# Substitutions in a minibinder against a winged helix-turn-helix regulator

Target, a winged helix-turn-helix transcriptional regulator from Puniceicoccales: MEHLTIDEEDLARCLWTIGDVTRLRILELLPGSPDCSEGKNVSQIADELDLKQSTVSNHLARMRTLGIVRHTKQCRDVYYWIDPERAEQIEAQLRKALKLG

Starting design, an 83-residue minibinder: SEEEDDDDETVEELMANLKLWFPFMSVLVRRSGNKDLKEMLKKVEKAYKEVMKRGDEEELRELKRKFFAFLLEILRINREAQS

Computed backbone of the complex, before any changes:
Amino acid sequence: MEHLTIDEEDLARCLWTIGDVTRLRILELLPGSPDCSEGKNVSQIADELDLKQSTVSNHLARMRTLGIVRHTKQCRDVYYWIDPERAEQIEAQLRKALKLG
Amino acid sequence: SEEEDDDDETVEELMANLKLWFPFMSVLVRRSGNKDLKEMLKKVEKAYKEVMKRGDEEELRELKRKFFAFLLEILRINREAQS
Repeated sequence: MEHLTIDEEDLARCLWTIGDVTRLRILELLPGSPDCSEGKNVSQIADELDLKQSTVSNHLARMRTLGIVRHTKQCRDVYYWIDPERAEQIEAQLRKALKLG
Repeated sequence: SEEEDDDDETVEELMANLKLWFPFMSVLVRRSGNKDLKEMLKKVEKAYKEVMKRGDEEELRELKRKFFAFLLEILRINREAQS
């Protein structure tokens, strides 16, 4: 019997973090690119979801720790976006774990 | 630790998240074709139905941790089946 690999542990933590109804609502608001015109800051996300900014910031921080979400300062404001390269990595890991070729 | 627990999760949020996860894990187990996982799922389902019916916060948090442990087991067994 072999250990769960580092990639599989990473997958489990990513799935567990994404598999939260509030974090899924946040992800639905975020673009898949660092384009400032489509990004949202903490205040905008909190207003749209009727959540405290501290709550949104904590959820974003958890997803940032795993690389799922990134932020940018390119527009002199902090905007968040889903890292598409990380998302593709997670999808590939999930397909492998589910034996979907 | 932060990855283990969302301390500000309400009972309603805990229940919504468990309702999200139970069907998903059921699909993962079914696709695995593994008898041991299917048997474990039956026990998980029984606990899930009982805990969700009572709605006790401490039991819900414990069930959530057991769900994560089960996810790890599903992933481990699926990899072993490939090797």

All structures and outcomes described here were computed predictions, and no affinity was measured.

The site centred on a helical stretch of the target bearing Glu8, Leu11, Ala12, Arg13, Leu15 and Trp16. It continued through the Gly19–Asp20 loop to Val21 and Leu24, and also included the target's N-terminal loop, Arg62 and the C-terminal segment from Lys96 to Leu100.

The starting binder met this surface with helix 1, helix 3 and an acidic N-terminal loop. Helix 1 lay across the region from target Leu15 to Val21 and reached Leu98, while helix 3 ran from target Trp16 past Ala12 to Leu4. Each mutant was compared with the template, meaning the best design at that point.

## 1. p.Glu2Ala

With p.Glu2Ala, recognition of the target was predicted to continue essentially unaltered, and the starting design remained the template. Glu2, in the binder's N-terminal loop, had formed a backbone hydrogen bond with target Arg62. Ala2 made no persistent contact, and binder Arg79 also lost its packing against target Thr5. Neither interaction appeared to contribute much, as might be expected near flexible chain ends.

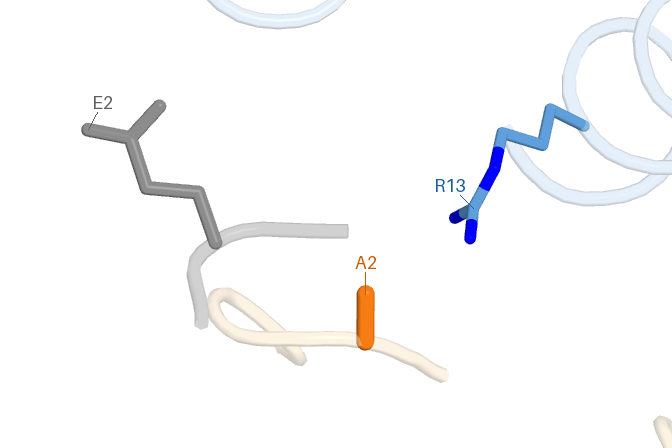
The p.Glu2Ala site with the old binder laid onto the new pose, showing the old side chain in gray, the new one in orange and target Arg13 in blue. Each close-up shows one of several predicted models, with close polar atoms joined by dashes; the discussion ignores those that don't recur across predictions.

## 2. p.Trp21Asn

Substitution p.Trp21Asn underperformed the template in predicted binding and was not kept. Trp21, in binder helix 1, had rested against target Leu15, Trp16 and Gly19 and formed a hydrogen bond to the Gly19 backbone. With asparagine, the binder could not be placed reliably on the target. Asparagine can also donate a hydrogen bond, but it probably lacked the reach and the broad nonpolar face of the indole ring.

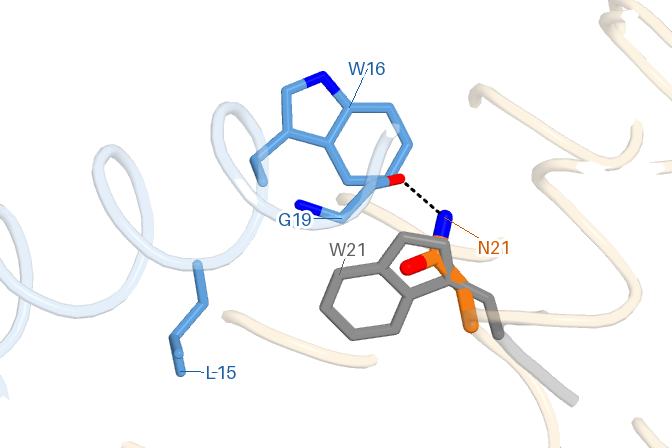
The p.Trp21Asn site with target Leu15, Trp16 and Gly19.

## 3. p.Leu20Asp

The p.Leu20Asp mutant was dropped, as it was predicted to bind far worse. Leu20 in binder helix 1 had covered target Gly19 and Asp20, and the mutant had no well-defined binding mode. Aspartate removed nonpolar surface and would have placed a negative charge beside target Asp20. Both effects could have contributed to the loss.

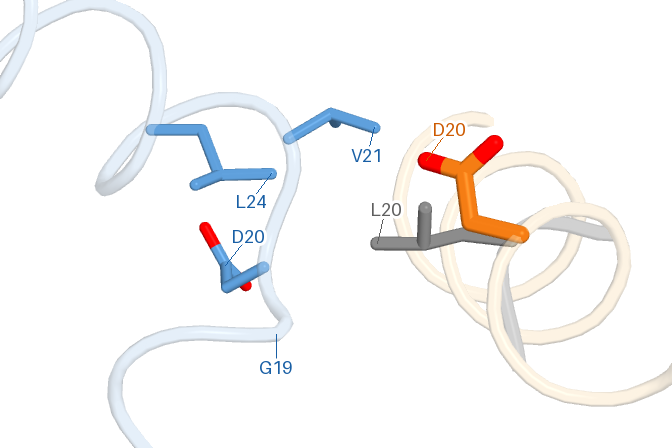
The p.Leu20Asp mutant laid onto the earlier design's pose, with target Gly19, Asp20, Val21 and Leu24.

## 4. p.Trp21Ser

When p.Trp21Ser was made, modelled recognition deteriorated sharply, and the template was left unchanged. No dependable complex was obtained once binder Trp21 was again removed from its place against target Leu15, Trp16 and Gly19. Serine is smaller still than asparagine, and the larger penalty was consistent with a need for a bulky side chain to cover this patch.

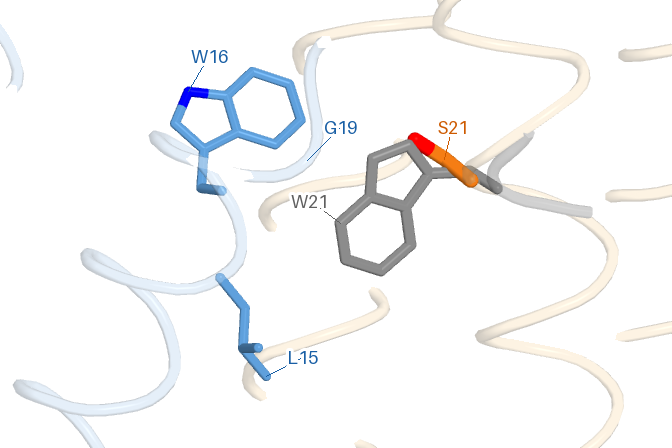
The p.Trp21Ser site with target Leu15, Trp16 and Gly19.

## 5. p.Phe67His

Substitution p.Phe67His ranked below the template in predicted binding and was discarded. Phe67 in binder helix 3 had packed against target Trp16, whereas the histidine mutant's position on the target was uncertain. Histidine retains an aromatic ring but is smaller and more polar, which suggested that this contact depended on hydrophobic surface as well as a flat shape.

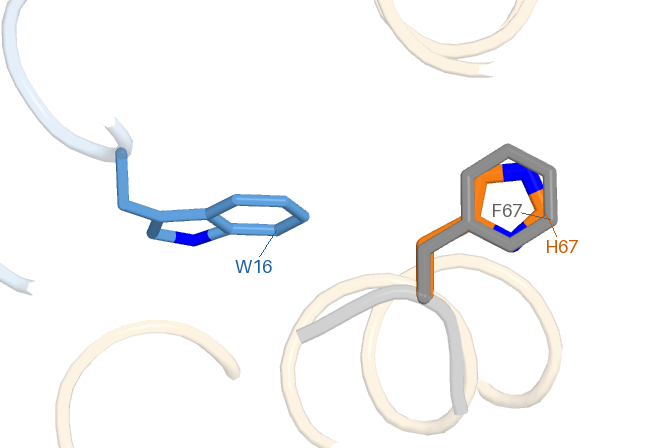
The p.Phe67His site with target Trp16.

## 6. p.Asp5Glu

The p.Asp5Glu mutant brought no clear predicted gain or loss and was not adopted. Asp5, in the binder's N-terminal loop, only grazed target Arg62, and Glu5 did the same. The additional methylene group lengthened the acidic side chain without establishing a salt bridge.

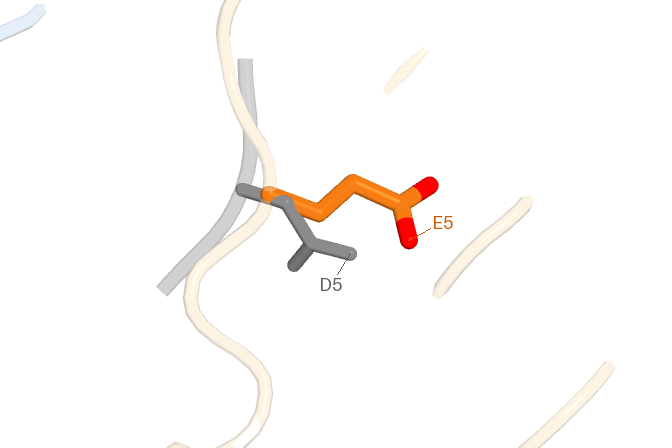
The p.Asp5Glu site, with no target residue close enough to be drawn.

## 7. p.Phe68Tyr

With p.Phe68Tyr, recognition of the target was predicted to improve, and this mutant became the template. In binder helix 3, Tyr68 lay against target Ala12 and Trp16, just as Phe68 had. The added hydroxyl may have suited a partly exposed position while the ring preserved the packing. No new hydrogen bond was seen, however, so the contacts did not explain the gain.

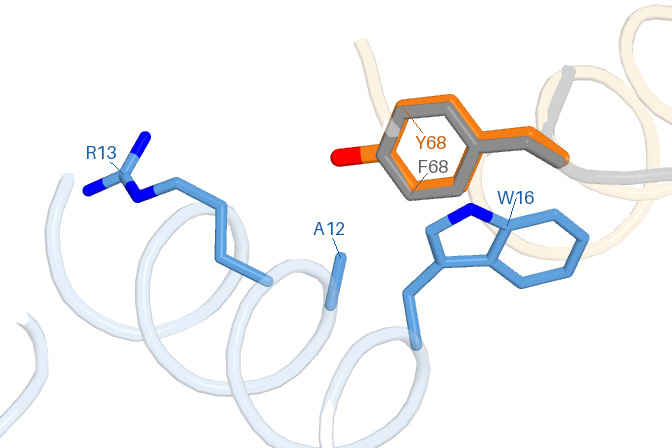
The p.Phe68Tyr site with target Ala12, Arg13 and Trp16.

## 8. p.Arg79Ser

Substitution p.Arg79Ser roughly matched the Tyr68 template in predicted binding and was not carried forward. Arg79 in binder helix 3 had formed a salt bridge with target Glu8, a hydrogen bond to the His3 backbone and packing contacts with Thr5 and Glu8. Ser79 kept only the packing against Glu8. The lost polar interactions apparently had little net value, perhaps because water competes well for such partners at the rim of an interface.

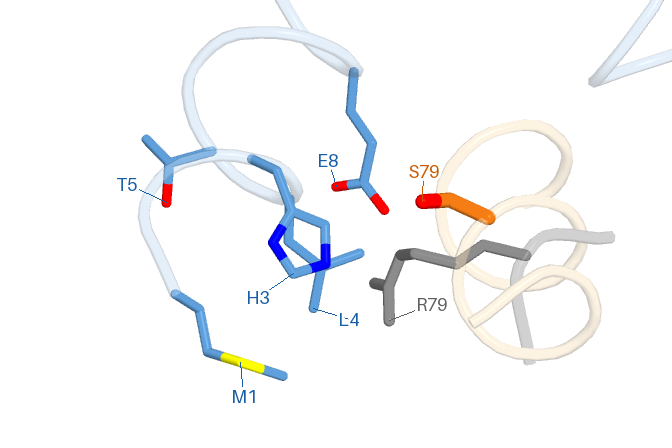
The p.Arg79Ser site with target Met1, His3, Leu4, Thr5 and Glu8.

## 9. p.Tyr68Lys

The p.Tyr68Lys mutant was rejected, with much weaker predicted binding. Binder Tyr68 had spanned target Ala12 and Trp16, whereas Lys68 touched only Trp16. Binder Arg79 also lost its hydrogen bond to the target His3 backbone, although p.Arg79Ser had shown that loss to be tolerable. More probably, a flexible charged chain could not replace the ring shared by phenylalanine and tyrosine, particularly near the positive charge of target Arg13.

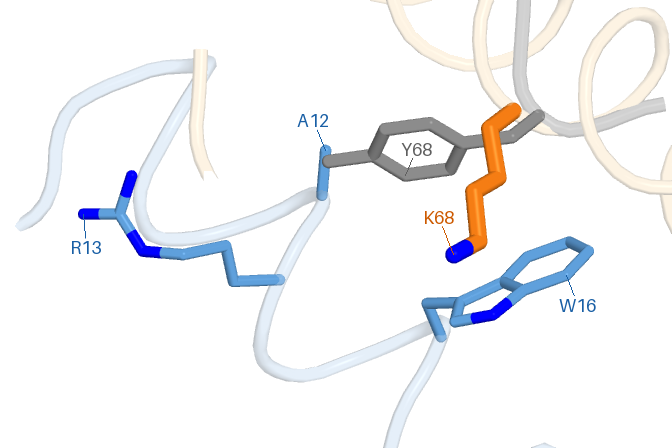
The p.Tyr68Lys site with target Ala12, Arg13 and Trp16.

## 10. p.Leu20His

When p.Leu20His was introduced, computed recognition deteriorated severely, so leucine was retained. In the template, binder Leu20 contacted target Gly19, Asp20 and Val21, but the mutant yielded no trustworthy arrangement of the two chains. Because histidine is mostly uncharged, repulsion alone could not account for both losses at this position. A need for an aliphatic side chain of suitable shape fitted both.

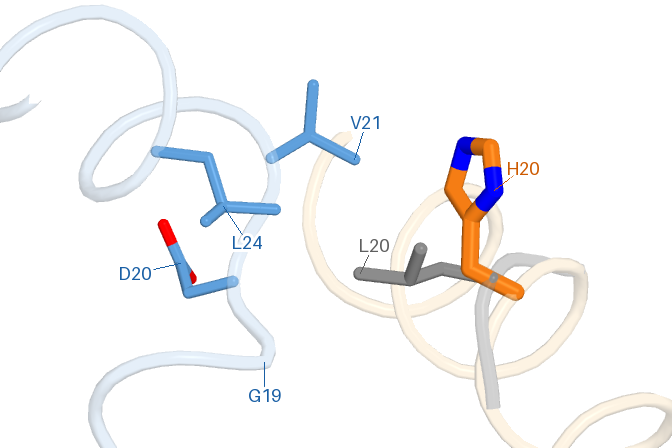
The p.Leu20His site with target Gly19, Asp20, Val21 and Leu24.

## 11. p.Leu75Arg

Substitution p.Leu75Arg fell far below the template in predicted binding and was set aside. Leu75 in binder helix 3 had sat against target Ala12, and the arginine mutant could not be positioned with confidence. The small alanine side chain allows helices to approach closely, probably leaving little room for a long charged group. Nearby acidic target residues such as Glu8 evidently did not compensate.

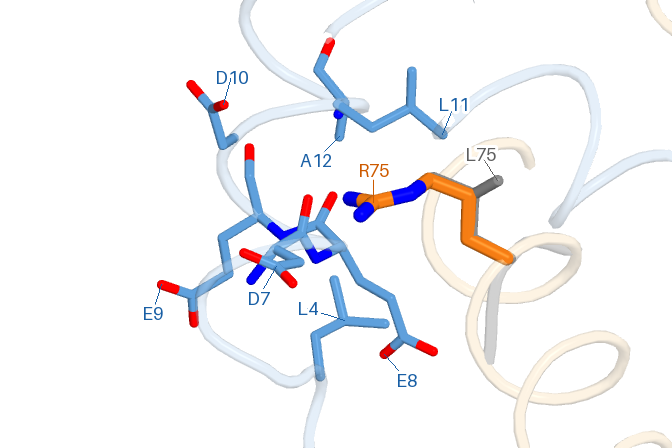
The p.Leu75Arg mutant laid onto the earlier design's pose, with target Leu4 and Asp7 through Ala12.

## 12. p.Leu75Val

The p.Leu75Val mutant was dropped, being predicted to bind far worse. Binder Val75 contacted target Glu8 and Leu11 but no longer Ala12. Elsewhere, binder Leu71 gained packing against target Trp16 and binder Asn78 against target Ala97, while binder Arg31 and Arg79 lost their hydrogen bonds to the backbones of target Leu98 and His3, respectively.

Hydrophobicity alone therefore seemed insufficient. Together with the arginine result, this suggested that the length and shape of leucine mattered. Valine is shorter, and its β-branching also makes it less favorable in a helix.

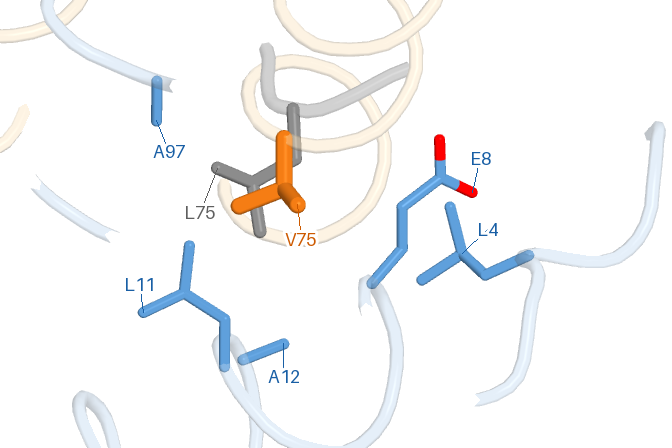
The p.Leu75Val site with target Leu4, Glu8, Leu11, Ala12 and Ala97.

## 13. p.Val27Glu

With p.Val27Glu, predicted recognition improved, and the new template carried both Glu27 and Tyr68. Neither valine nor glutamate at this position in binder helix 1 made lasting contact with the target, so the contacts offered no explanation. An indirect effect was possible, since glutamate favors helices more than valine does and tolerates solvent exposure well.

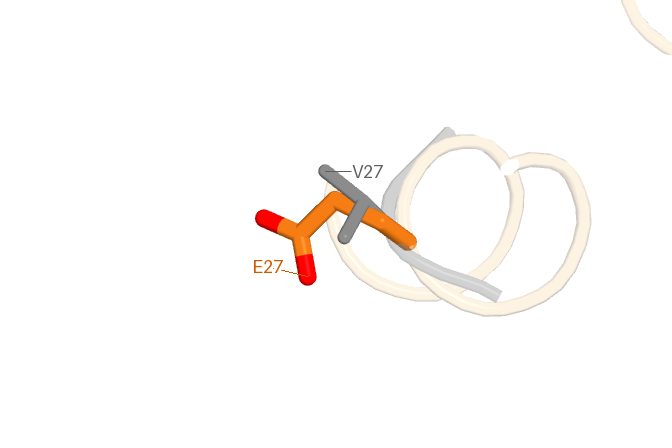
The p.Val27Glu site, with no target residue near enough to be shown.

## 14. p.Asn78Ile

Substitution p.Asn78Ile stood about level with the template in predicted binding and was not retained. Asn78 in binder helix 3 had formed a hydrogen bond to the backbone of target Ala97, whereas Ile78 only brushed Ala97, Leu98 and Lys99. Binder Ala16 gained contact with target Val21, and binder Leu75 lost contact with target Leu11. These changes were presumably minor or offset one another.

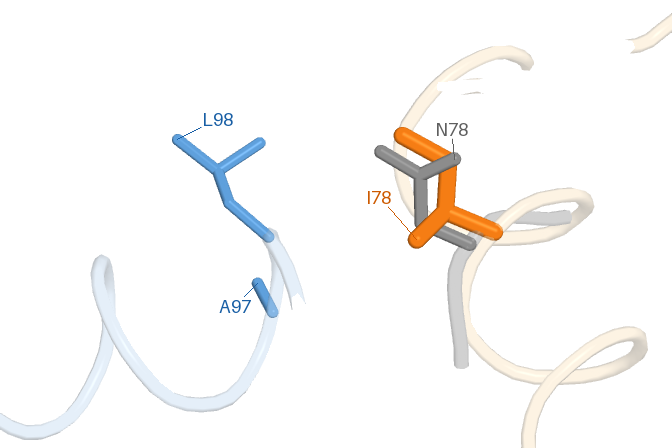
The p.Asn78Ile site with target Ala97 and Leu98.

## 15. p.Asp5Glu

The p.Asp5Glu mutant, now made with Glu27 and Tyr68 present, again gave no clear predicted gain or loss, and the template stood. Here binder Asp5 had a backbone hydrogen bond with target Arg62, which gave way to a marginal contact in the mutant. Binder Ala16 gained packing against target Val21. As at binder position 2, a backbone link to Arg62 appeared dispensable.

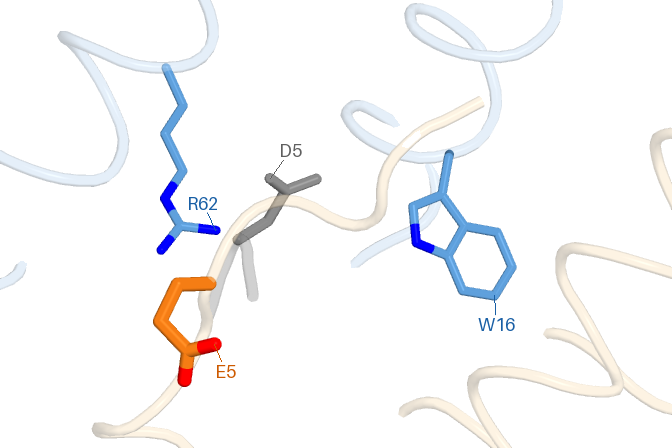
The p.Asp5Glu site with target Trp16 and Arg62.

## 16. p.Leu28Met

When p.Leu28Met was made, modelled recognition remained much the same, and leucine was kept. Both side chains packed from binder helix 1 against target Leu98, although binder Leu75 lost its contact with target Leu11 in the mutant. Methionine is nonpolar and similar to leucine in volume, which probably allowed it to fill the same role.

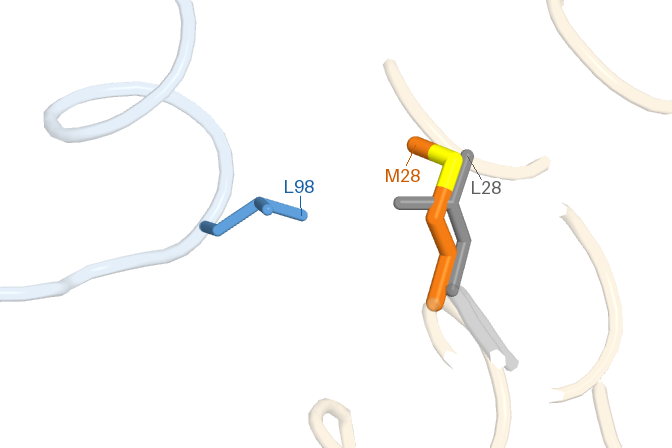
The p.Leu28Met site with target Leu98.

## 17. p.Ile77Met

Substitution p.Ile77Met outperformed the template in predicted binding and was carried forward. Neither Ile77 nor Met77, in binder helix 3, engaged the target consistently, leaving the gain unexplained by direct contacts. Replacing a β-branched side chain may have favored the helix or eased packing within the binder.

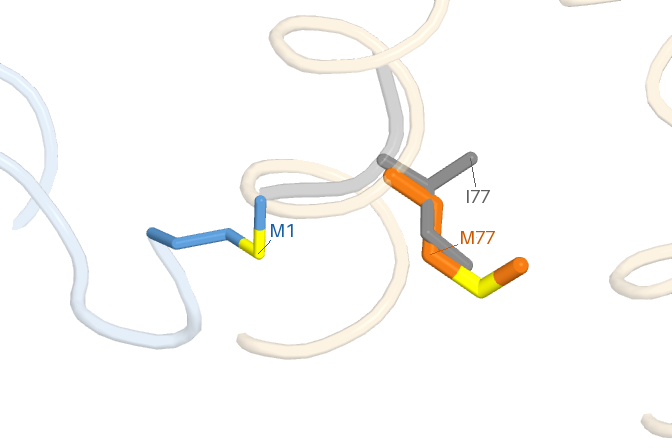
The p.Ile77Met site with target Met1.

## Final design

The best design combined p.Val27Glu + p.Phe68Tyr + p.Ile77Met. It was predicted to bind far better than the starting design, and its interface was modelled with confidence.

Final sequence: SEEEDDDDETVEELMANLKLWFPFMSELVRRSGNKDLKEMLKKVEKAYKEVMKRGDEEELRELKRKFYAFLLEILRMNREAQS

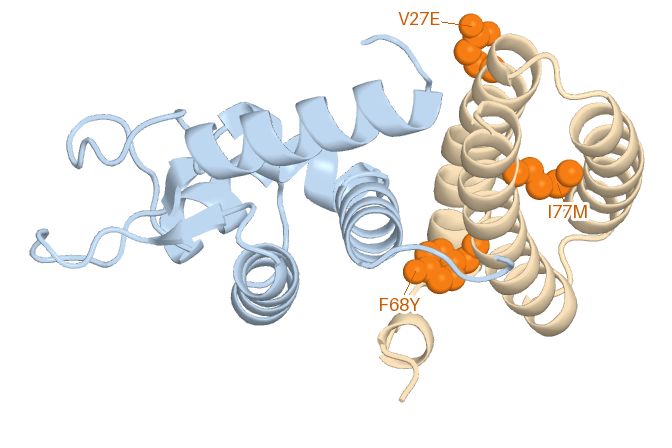
The whole final complex, with the target in pale blue, the binder in pale orange and the side chains that differ from the start as orange spheres.

## What the predictions favored

The predictions favored closely fitted hydrophobic side chains over the target surface from Ala12 to Leu24. In binder helix 1, this meant aliphatic Leu20 against target Gly19, Asp20, Val21 and Leu24, and the large ring of Trp21 against target Leu15 and Trp16, with its hydrogen bond to the Gly19 backbone. In helix 3, it meant a nonpolar ring at position 67 against target Trp16, an aromatic residue at 68, preferably tyrosine, across target Ala12 and Trp16, and leucine at 75 against Ala12. Binder Asn17, Lys64, Leu71, Leu72, Arg76 and Gln82 also contacted the target, but their importance was not tested.

The periphery was more permissive. The substitutions tried at binder positions 2, 5, 28, 78 and 79 changed predicted binding little, even when a hydrogen bond or salt bridge was lost. Glu27 and Met77 were favored without any stable target contact, possibly because each replaced a β-branched residue in a helix that carried the interface.

The changes to avoid, according to the predictions, were charged residues at binder positions 20, 68 and 75, histidine at 20 or 67, small polar residues at 21, and even the seemingly conservative shortening of Leu75 to valine.